The binder covers a mostly helical surface of a probable transposase from Lentisphaera, where hydrophobic and charged side chains lie side by side, along with the adjoining loops. It is a nanobody of 120 residues, with binding loops CDR1, CDR2 and CDR3. All structures and binding outcomes here are computed, not measured.

Target sequence: MGKSLSQIYIHTIFHISFSDPVKIPNSLQDDLHKYIAGHCKSESCIPILINGTEDHIHLLTSLSKSISASSFVNKIKSTSSKWIKSNSHEHGLILKKFSWQKGYGVFSVSPSILDKVKAYVENQQEHHKRMTFKEEYMMFLEQYKIDLDDEKYLWVD

Starting nanobody: QVQLQESGGGLVQAGGSLRLSCAASGSDGRIPFMGWYRQAPGKEREQVAGITSRGFTDYADSVKGRFTISRDNDTVYLQMNSLKPEDTAVYYCAALTRDVDDMPGFEKYWGQGTQVTVSS

Folding the sequences together gives this model.
């Protein structure tokens, strides 16, 4: 720990490609989340909880004072994409075409609501029995009061 | 508990227009997201358009340029122009609200639907 104090928590959301979607097999998801957790640690970002569905990831972490949110998320997306592709031999050749959407959402998390966000992230499989990713993401935009200049680019690579 | 009432459906010839409206009641605040969905016989329900309380919109590719969603408080409208027989379906209004006790959980409410029939 350095001489400076920093306690920043972020909730990160990213989705598979919309134009050429390759879904994450259920059998691979637990190993994917463990892989991502390891890379969070390598960036000195404490992985609090990682979960998701076949088409998107929810990542709840601390953010190291030594890395920007954009650099952190891009590293996680890059390494996890390569890892998913490396599993094509055992989990389906279609995974060689896997890619994430280029965009992502990153939202700050106050310590006062951290436990509620954890519970939300834990319950992703149940949540998405009734709601799509697009519905969920639009609700996050509303909840965090995000201004978008041109929403037609929201669902493109 | 949110209650939704749709109106404005009917029979129209191809190329014509219809305007749907949906009024919400029973919300404990401004509804964060409202949308229009449709279900043709033998098909799954699909989103047609959605709008947030702050005015952000999203449209299905099949209706872009022909349909416009708009909102006045917790009343949502769908202006449907250049209608095609493929647009024939039951149209449903939906509202997504936050569950304050299960924050950031979300709840989804549906209207009872209004029939839109487009004849060739």
């Amino acid at each position: 720990m350095g001489k400076s104090l920093s306690q920043i928590y972020i909730h990160t959301i990213f989705h598979i490609s919309f134009s050429d979607p390759v879904k994450i097999p259920n059998s691979l998801q637990d190993d994917l989340h463990k892989y991502i957790a390891g890379h969070c640690k390598s960036e000195s970002c404490i992985p609090i909880l990682i979960n998701g569905t076949e088409d998107h990831i929810h990542l709840l972490t601390s953010l190291s004072k030594s890395i920007s949110a954009s650099s952190f998320v891009n590293k996680i997306k890059s390494t996890s994409s390569k890892w998913i592709k490396s599993n094509s031999h055992e989990h389906g050749l279609i995974l060689k075409k896997f890619s994430w959407q280029k965009g992502y959402g990153v939202f700050s998390v106050s310590p006062s609501i951290l436990d509620k966000v954890k519970a939300y992230v834990e319950n992703q499989q149940e949540h998405h029995k009734r709601m799509t990713f697009k519905e969920e993401y639009m609700m996050f935009l509303e909840q965090y009061k995000i201004d978008l200049d041109d929403e037609k680019y929201l669902w493109v690579d | 508990q949110v209650q939704l009432q749709e109106s404005g459906g009917g029979l129209v010839q191809a190329g014509g227009s219809l305007r749907l409206s949906c009024a919400a009641s029973g919300s404990d605040g401004r509804i964060p997201f409202m949308g229009w969905y449709r279900q043709a016989p033998g098909k799954e329900r699909e989103q047609v358009a959605g709008i947030t309380s702050r005015g952000f919109t999203d449209y299905a590719d099949s209706v872009k340029g022909r349909f416009t969603i708009s909102r006045d408080n917790d009343t949502v409208y769908l202006q449907m122009n250049s209608l095609k027989p493929e647009d024939t379906a039951v149209y449903y209004c939906a509202a997504l609200t936050r569950d304050v006790d299960d924050m950031p959980g979300f709840e989804k409410y549906w209207g009872q639907g209004t029939q839109v029939t487009v004849s060739s």

Numbering is sequential along each chain, not an antibody scheme. Mutations are always in the binder, and three-letter names refer to the target unless marked as the binder's. Each trial is compared with the baseline, the best design so far.

If we change phenylalanine 56 to isoleucine and phenylalanine 106 to glutamine, does predicted binding go down? No, it goes up, and both mutations enter the baseline. In CDR2, isoleucine keeps Leu148 and Glu151 but trades Asp147 for Met138 and Leu141, plausibly better company for a hydrocarbon side chain. In CDR3, glutamine gives up the ring's packing around Tyr120, Met139 and Phe140, while binder Met103 settles against Val117 and Tyr120. Neither mutation can be credited alone.

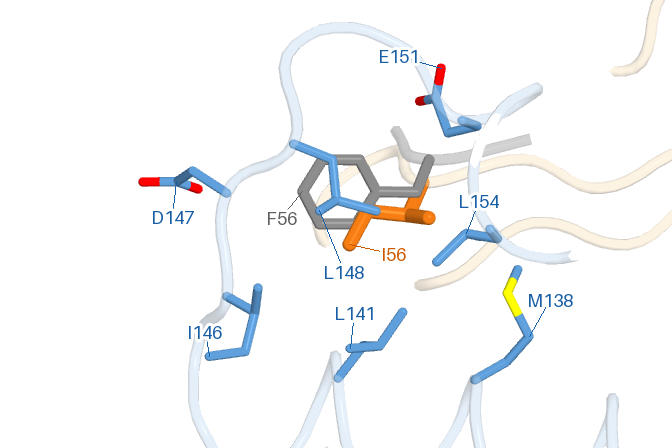
Phenylalanine 56 to isoleucine near Met138, Leu141 and Leu148, with the old side chain gray, the new one orange and target residues blue. Here and below, any dashes link polar atoms that lie close in one sampled model; some don't hold up in repeat predictions, and the text doesn't count them.

Could phenylalanine 33 to tyrosine, serine 53 to arginine, threonine 57 to arginine and aspartate 58 to asparagine boost affinity? Yes, the prediction improves, and all four are carried forward. The CDR1 tyrosine adds packing on Met139. In CDR2, position 53 loses a side-chain hydrogen bond to Glu142, arginine 57 adds packing on Glu151, and asparagine preserves the hydrogen bond to Trp155. A more positive loop probably suits this acidic patch.

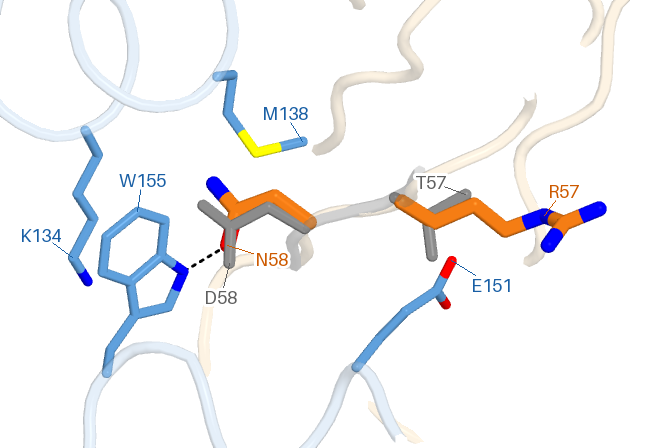
Aspartate 58 to asparagine and threonine 57 to arginine, near Glu151 and Trp155.

Which is predicted to bind more strongly, the baseline or a variant with tyrosine 33 to leucine, arginine 54 to aspartate, methionine 103 to aspartate and glycine 105 to valine? The baseline, by far. At CDR2 position 54, the salt bridge to Asp147 disappears and a negative charge lands near Glu142, likely repelling it. Position 33 loses Glu135, CDR3 loses the methionine's packing and the glycine's backbone bond to His127, and the binder shifts.

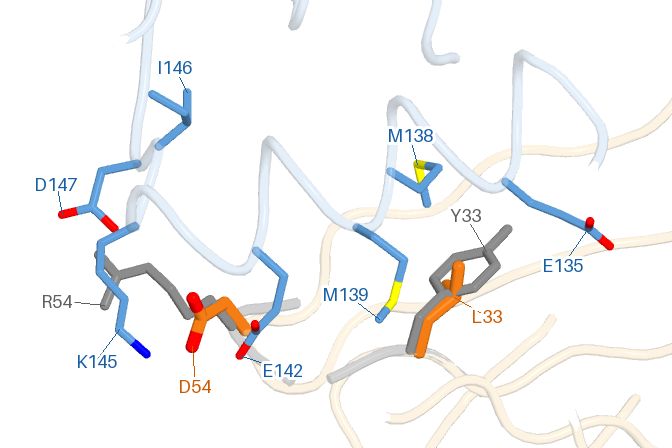
Tyrosine 33 to leucine and arginine 54 to aspartate, near Glu135, Glu142 and Asp147.

Do isoleucine 56 to lysine and arginine 98 to threonine make a stronger binder, a weaker one or no difference? A weaker one is predicted. Lysine hydrogen-bonds to the Leu148 backbone but lets go of Leu141 and Glu151, while threonine in CDR3 only grazes Gln143, where arginine packs. The new bond may not repay the lost packing.

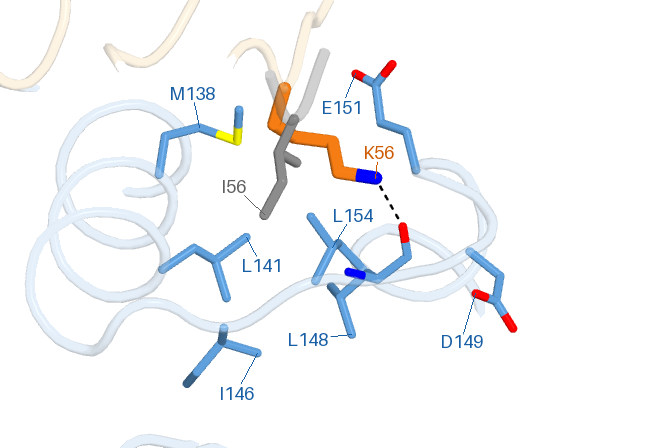
Isoleucine 56 to lysine, near Met138, Leu141 and Leu148.

If we introduce leucine 96 to glycine, threonine 97 to valine, aspartate 102 to glutamate and glutamine 106 to leucine, all in CDR3, does modelled binding go down? Yes, it drops. Glycine has no side chain to replace leucine's packing on Met131, Glu135 and Met139, a likely cost even though the new leucine 106 reaches His127. Positions 97 and 102 remain peripheral.

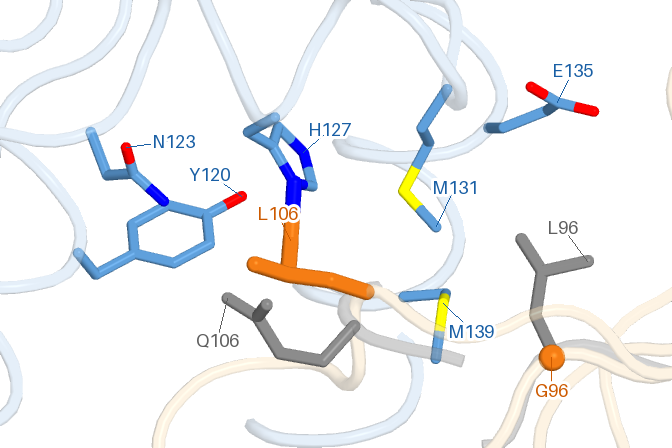
Glutamine 106 to leucine and leucine 96 to glycine, near His127, Met131 and Met139.

Could methionine 103 to tryptophan strengthen binding? No, it is predicted to weaken it. The bulky CDR3 ring keeps Val117 but exchanges Lys116 and Tyr120 for Phe140, Gln143 and Tyr144. Over in CDR2, binder Asn58 loses Trp155, suggesting that accommodating the ring disturbs the wider fit.

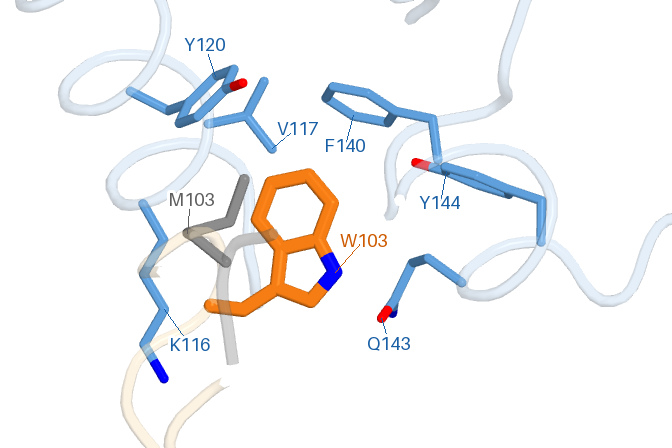
Methionine 103 to tryptophan, near Val117, Tyr120 and Phe140.

How does a variant with arginine 54 to alanine, glycine 55 to arginine, arginine 98 to glycine and aspartate 101 to glutamate rank against the baseline? The baseline is expected to bind more strongly. Alanine keeps the backbone bond to Glu142 but cannot bridge to Asp147, and the arginine next door finds no lasting partner. CDR3 also loses packing on Gln143 and Lys116. Positive charge seems to need the right placement.

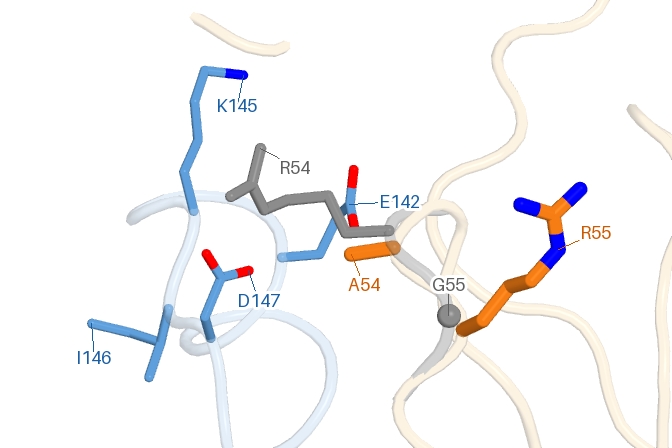
Arginine 54 to alanine and glycine 55 to arginine, near Glu142 and Asp147.

Where do isoleucine 56 to serine and proline 104 to lysine belong: stronger, weaker or unchanged? Weaker, by prediction. Small, polar serine bonds to the Leu148 backbone but abandons isoleucine's hydrophobic packing. In CDR3, lysine finds no steady contact, whereas proline rests on Met139 and Phe140. The binder shifts, perhaps because both footholds are gone.

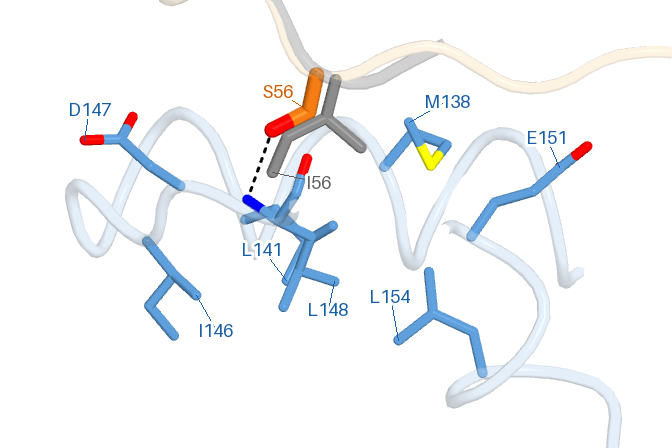
Isoleucine 56 to serine, near Met138, Leu141 and Leu148.

With arginine 53 to lysine, glycine 55 to proline, arginine 57 to histidine and threonine 97 to glycine, does predicted binding fall? Yes, steeply. The variant cannot be placed reliably, so contacts offer no explanation. Proline in place of flexible glycine might distort CDR2, whose backbone holds Glu142 and Glu151 in the baseline.

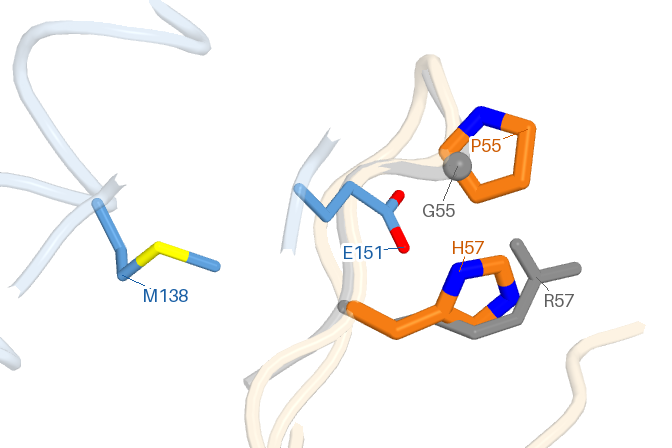
Arginine 57 to histidine and glycine 55 to proline near Met138 and Glu151, with the variant laid onto the baseline's pose.

Could proline 104 to asparagine raise affinity? Yes, predicted binding rises, and the mutation joins the baseline. This CDR3 position leaves Met139 and Phe140 to pack on Tyr120 and Asn123, hydrogen-bonding to Asn123 and the Ala119 backbone. A short amide can make bonds that proline's ring cannot, which probably explains the gain. Binder Gln106 and Lys108 also pick up Met139 and Met131, respectively.

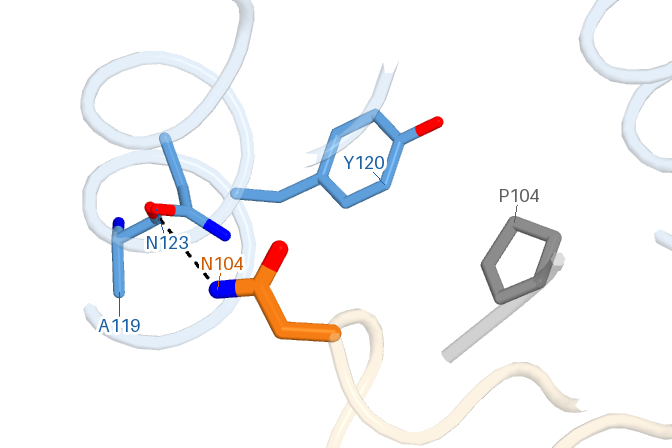
Proline 104 to asparagine near Ala119, Tyr120 and Asn123, with the old binder laid onto the new pose.

Which looks stronger, the baseline or a variant with arginine 54 to tyrosine and leucine 96 to tyrosine? The baseline is predicted to be far stronger. Tyrosine 96 keeps leucine's contacts and adds a hydrogen bond to Glu135. Tyrosine 54 still packs on Glu142 and Lys145 but loses its hydrogen bonds and the Asp147 salt bridge, and binder Arg57 releases Glu151. Packing apparently cannot replace this polar network.

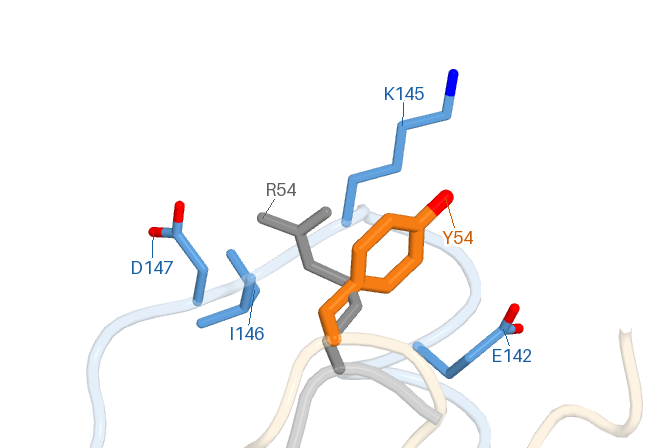
Arginine 54 to tyrosine, near Glu142, Lys145 and Asp147.

Is binding stronger, weaker or unchanged with arginine 53 to glutamine, arginine 54 to valine, leucine 96 to tyrosine and glutamate 107 to isoleucine? It is predicted to be much weaker. No dependable pose emerges, so the cause is uncertain. Neutral residues at 53 and 54 could not form the baseline's salt bridges to Glu142 and Asp147, while CDR3 position 107 has little contact to lose.

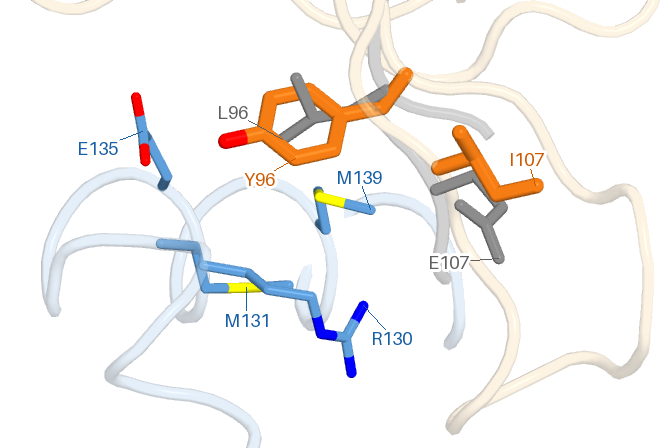
Leucine 96 to tyrosine and glutamate 107 to isoleucine, near Met131, Glu135 and Met139.

If we try tyrosine 33 to isoleucine, arginine 53 to histidine, arginine 54 to leucine and asparagine 58 to serine, does computed binding decline? Yes, it does. Histidine hydrogen-bonds to Glu142 and leucine packs on Lys145 and Asp147, but both arginines' salt bridges are gone, plausibly part of the cost. Isoleucine trades Glu135 for Met139, and serine leaves Trp155 for Lys134 and Asp157.

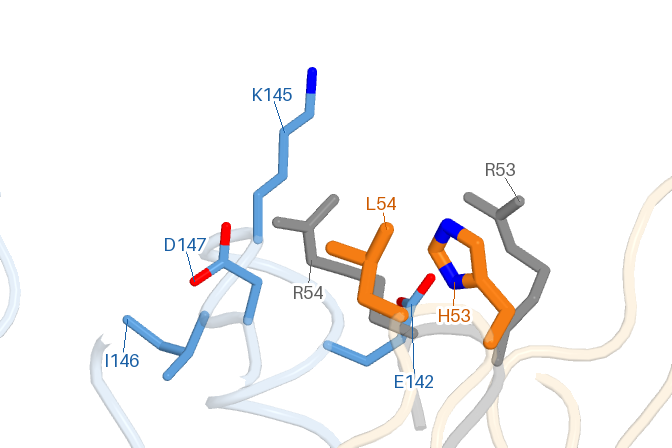
Arginine 54 to leucine and arginine 53 to histidine, near Glu142, Lys145 and Asp147.

Could threonine 52 to alanine improve binding? No, predicted binding falls sharply. Threonine packs on Met138 and Glu142, which alanine scarcely reaches. Binder Arg53 also loses its backbone bond to Glu142, and binder Arg57 its bonds to Glu151. This small, branched side chain appears to seat the whole of CDR2.

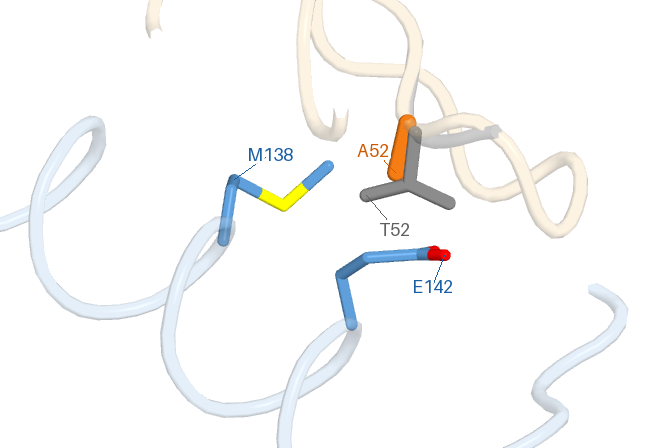
Threonine 52 to alanine, near Met138 and Glu142.

How do proline 32 to alanine, arginine 57 to threonine, leucine 96 to phenylalanine and glutamine 106 to threonine compare with the baseline? The baseline has the stronger predicted binding. Position 32 in CDR1 and positions 96 and 106 keep their partners. Threonine 57, however, loses the backbone bond and salt bridge to Glu151, and binder Asn58 leaves Trp155, so a loosened CDR2 is the likeliest explanation.

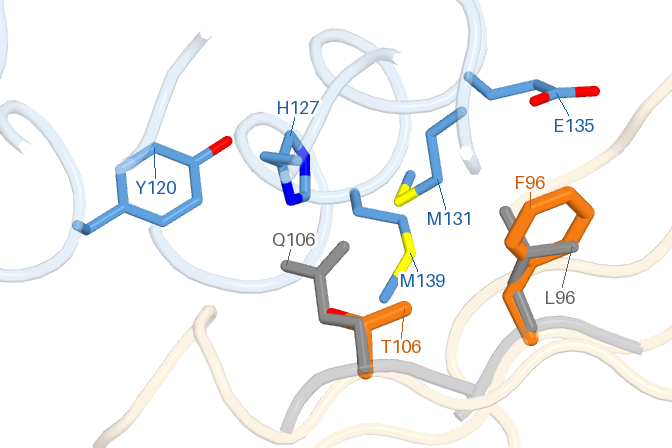
Leucine 96 to phenylalanine and glutamine 106 to threonine, near Met131, Glu135 and Met139.

Do glycine 55 to lysine, isoleucine 56 to arginine, leucine 96 to phenylalanine and methionine 103 to tryptophan give stronger, weaker or unchanged binding? Far weaker binding is predicted. Lysine finds no stable partner, but the others preserve their packing, with arginine adding bonds to the Ile146 and Leu148 backbones and tryptophan spreading further. Meanwhile, the bonds from binder Arg57 to Glu151 and binder Asn58 to Trp155 break. The added bulk may displace CDR2.

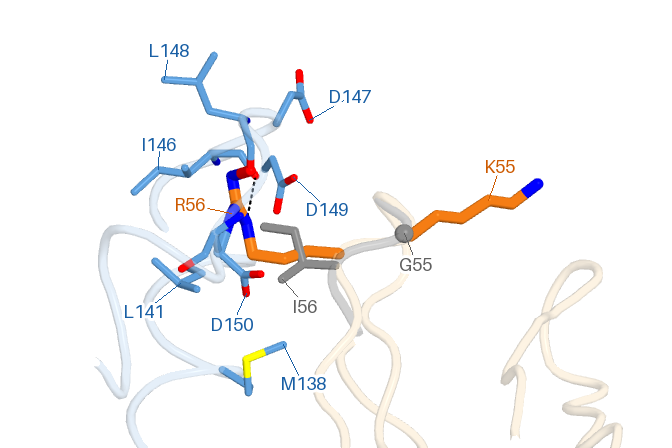
Isoleucine 56 to arginine and glycine 55 to lysine, near Ile146 and Leu148.

If we change only arginine 53 to lysine, does predicted binding go down? No, it holds about steady, and the baseline stays. Lysine loses the salt bridge to Glu142 but keeps the backbone hydrogen bond and the positive charge. That particular bridge seems dispensable.

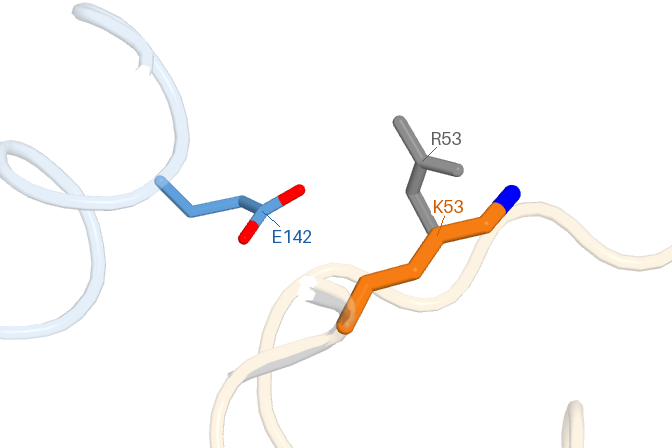
Arginine 53 to lysine, beside Glu142.

Could proline 32 to glutamine, asparagine 58 to tyrosine, arginine 98 to glycine and aspartate 101 to proline boost affinity? No, they are expected to reduce it. Tyrosine packs on Lys134, Met138 and Trp155 but drops the hydrogen bond to Trp155. Glutamine loses Glu142 and glycine loses Gln143, though proline gains Val117. Salt bridges from binder Arg53 and Arg57 also vanish, so the cost may be shared.

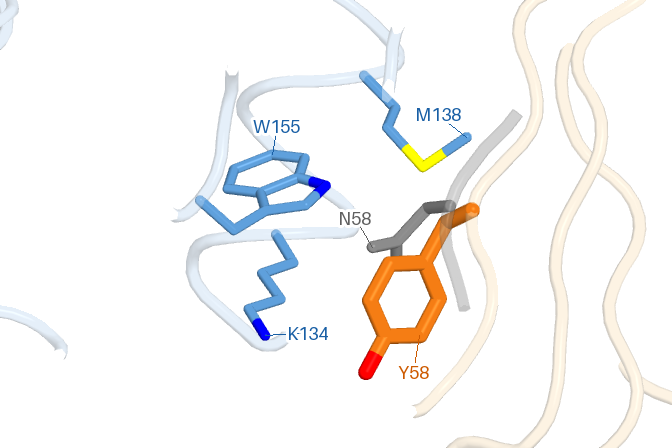
Asparagine 58 to tyrosine, near Lys134, Met138 and Trp155.

The best design comes from trial 10 and carries binder residues Tyr33, Arg53, Ile56, Arg57, Asn58, Gln106 and Asn104. Its modelled interface is confident, and it is predicted to bind far better than the start.

Final nanobody: QVQLQESGGGLVQAGGSLRLSCAASGSDGRIPYMGWYRQAPGKEREQVAGITRRGIRNYADSVKGRFTISRDNDTVYLQMNSLKPEDTAVYYCAALTRDVDDMNGQEKYWGQGTQVTVSS

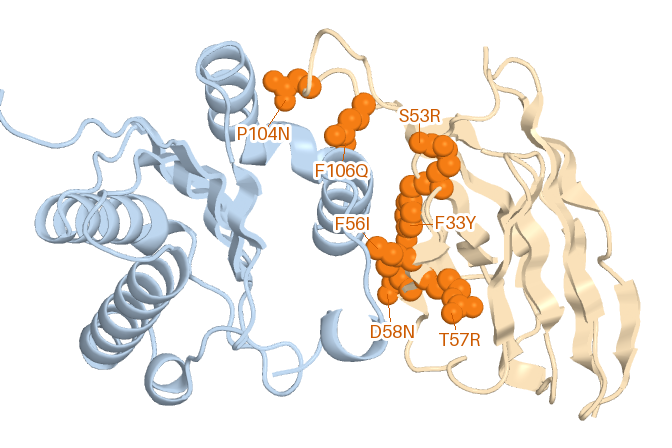
The final complex, with the target pale blue, the binder pale orange and side chains that differ from the start as orange spheres.

Against this target, the predictions favor a well-seated, positively charged CDR2. That means threonine at 52 against Met138 and Glu142, arginine or lysine at 53, arginine at 54 for Asp147, and arginine at 57 for Glu151. They also favor a branched hydrophobic residue at 56 against Leu141 and Leu148, and a small hydrogen-bonding residue at 58 for Trp155. In CDR3, they favor leucine at 96 by Met131 and Met139, methionine at 103 by Val117 and Tyr120, and asparagine at 104 for Ala119 and Asn123. Binder Tyr33, Tyr37 and Lys108 surround Glu135.

Single mutations support the choices at 52, 53, 103 and 104, while the rest are inferred from combinations and contacts. The predictions argue against alanine at 52 and tryptophan at 103 and, less directly, against removing arginine 54, replacing glycine 55 or putting polar residues at 56. Above all, they discourage gaining local contacts at the expense of CDR2's hold on Glu142, Glu151 and Trp155.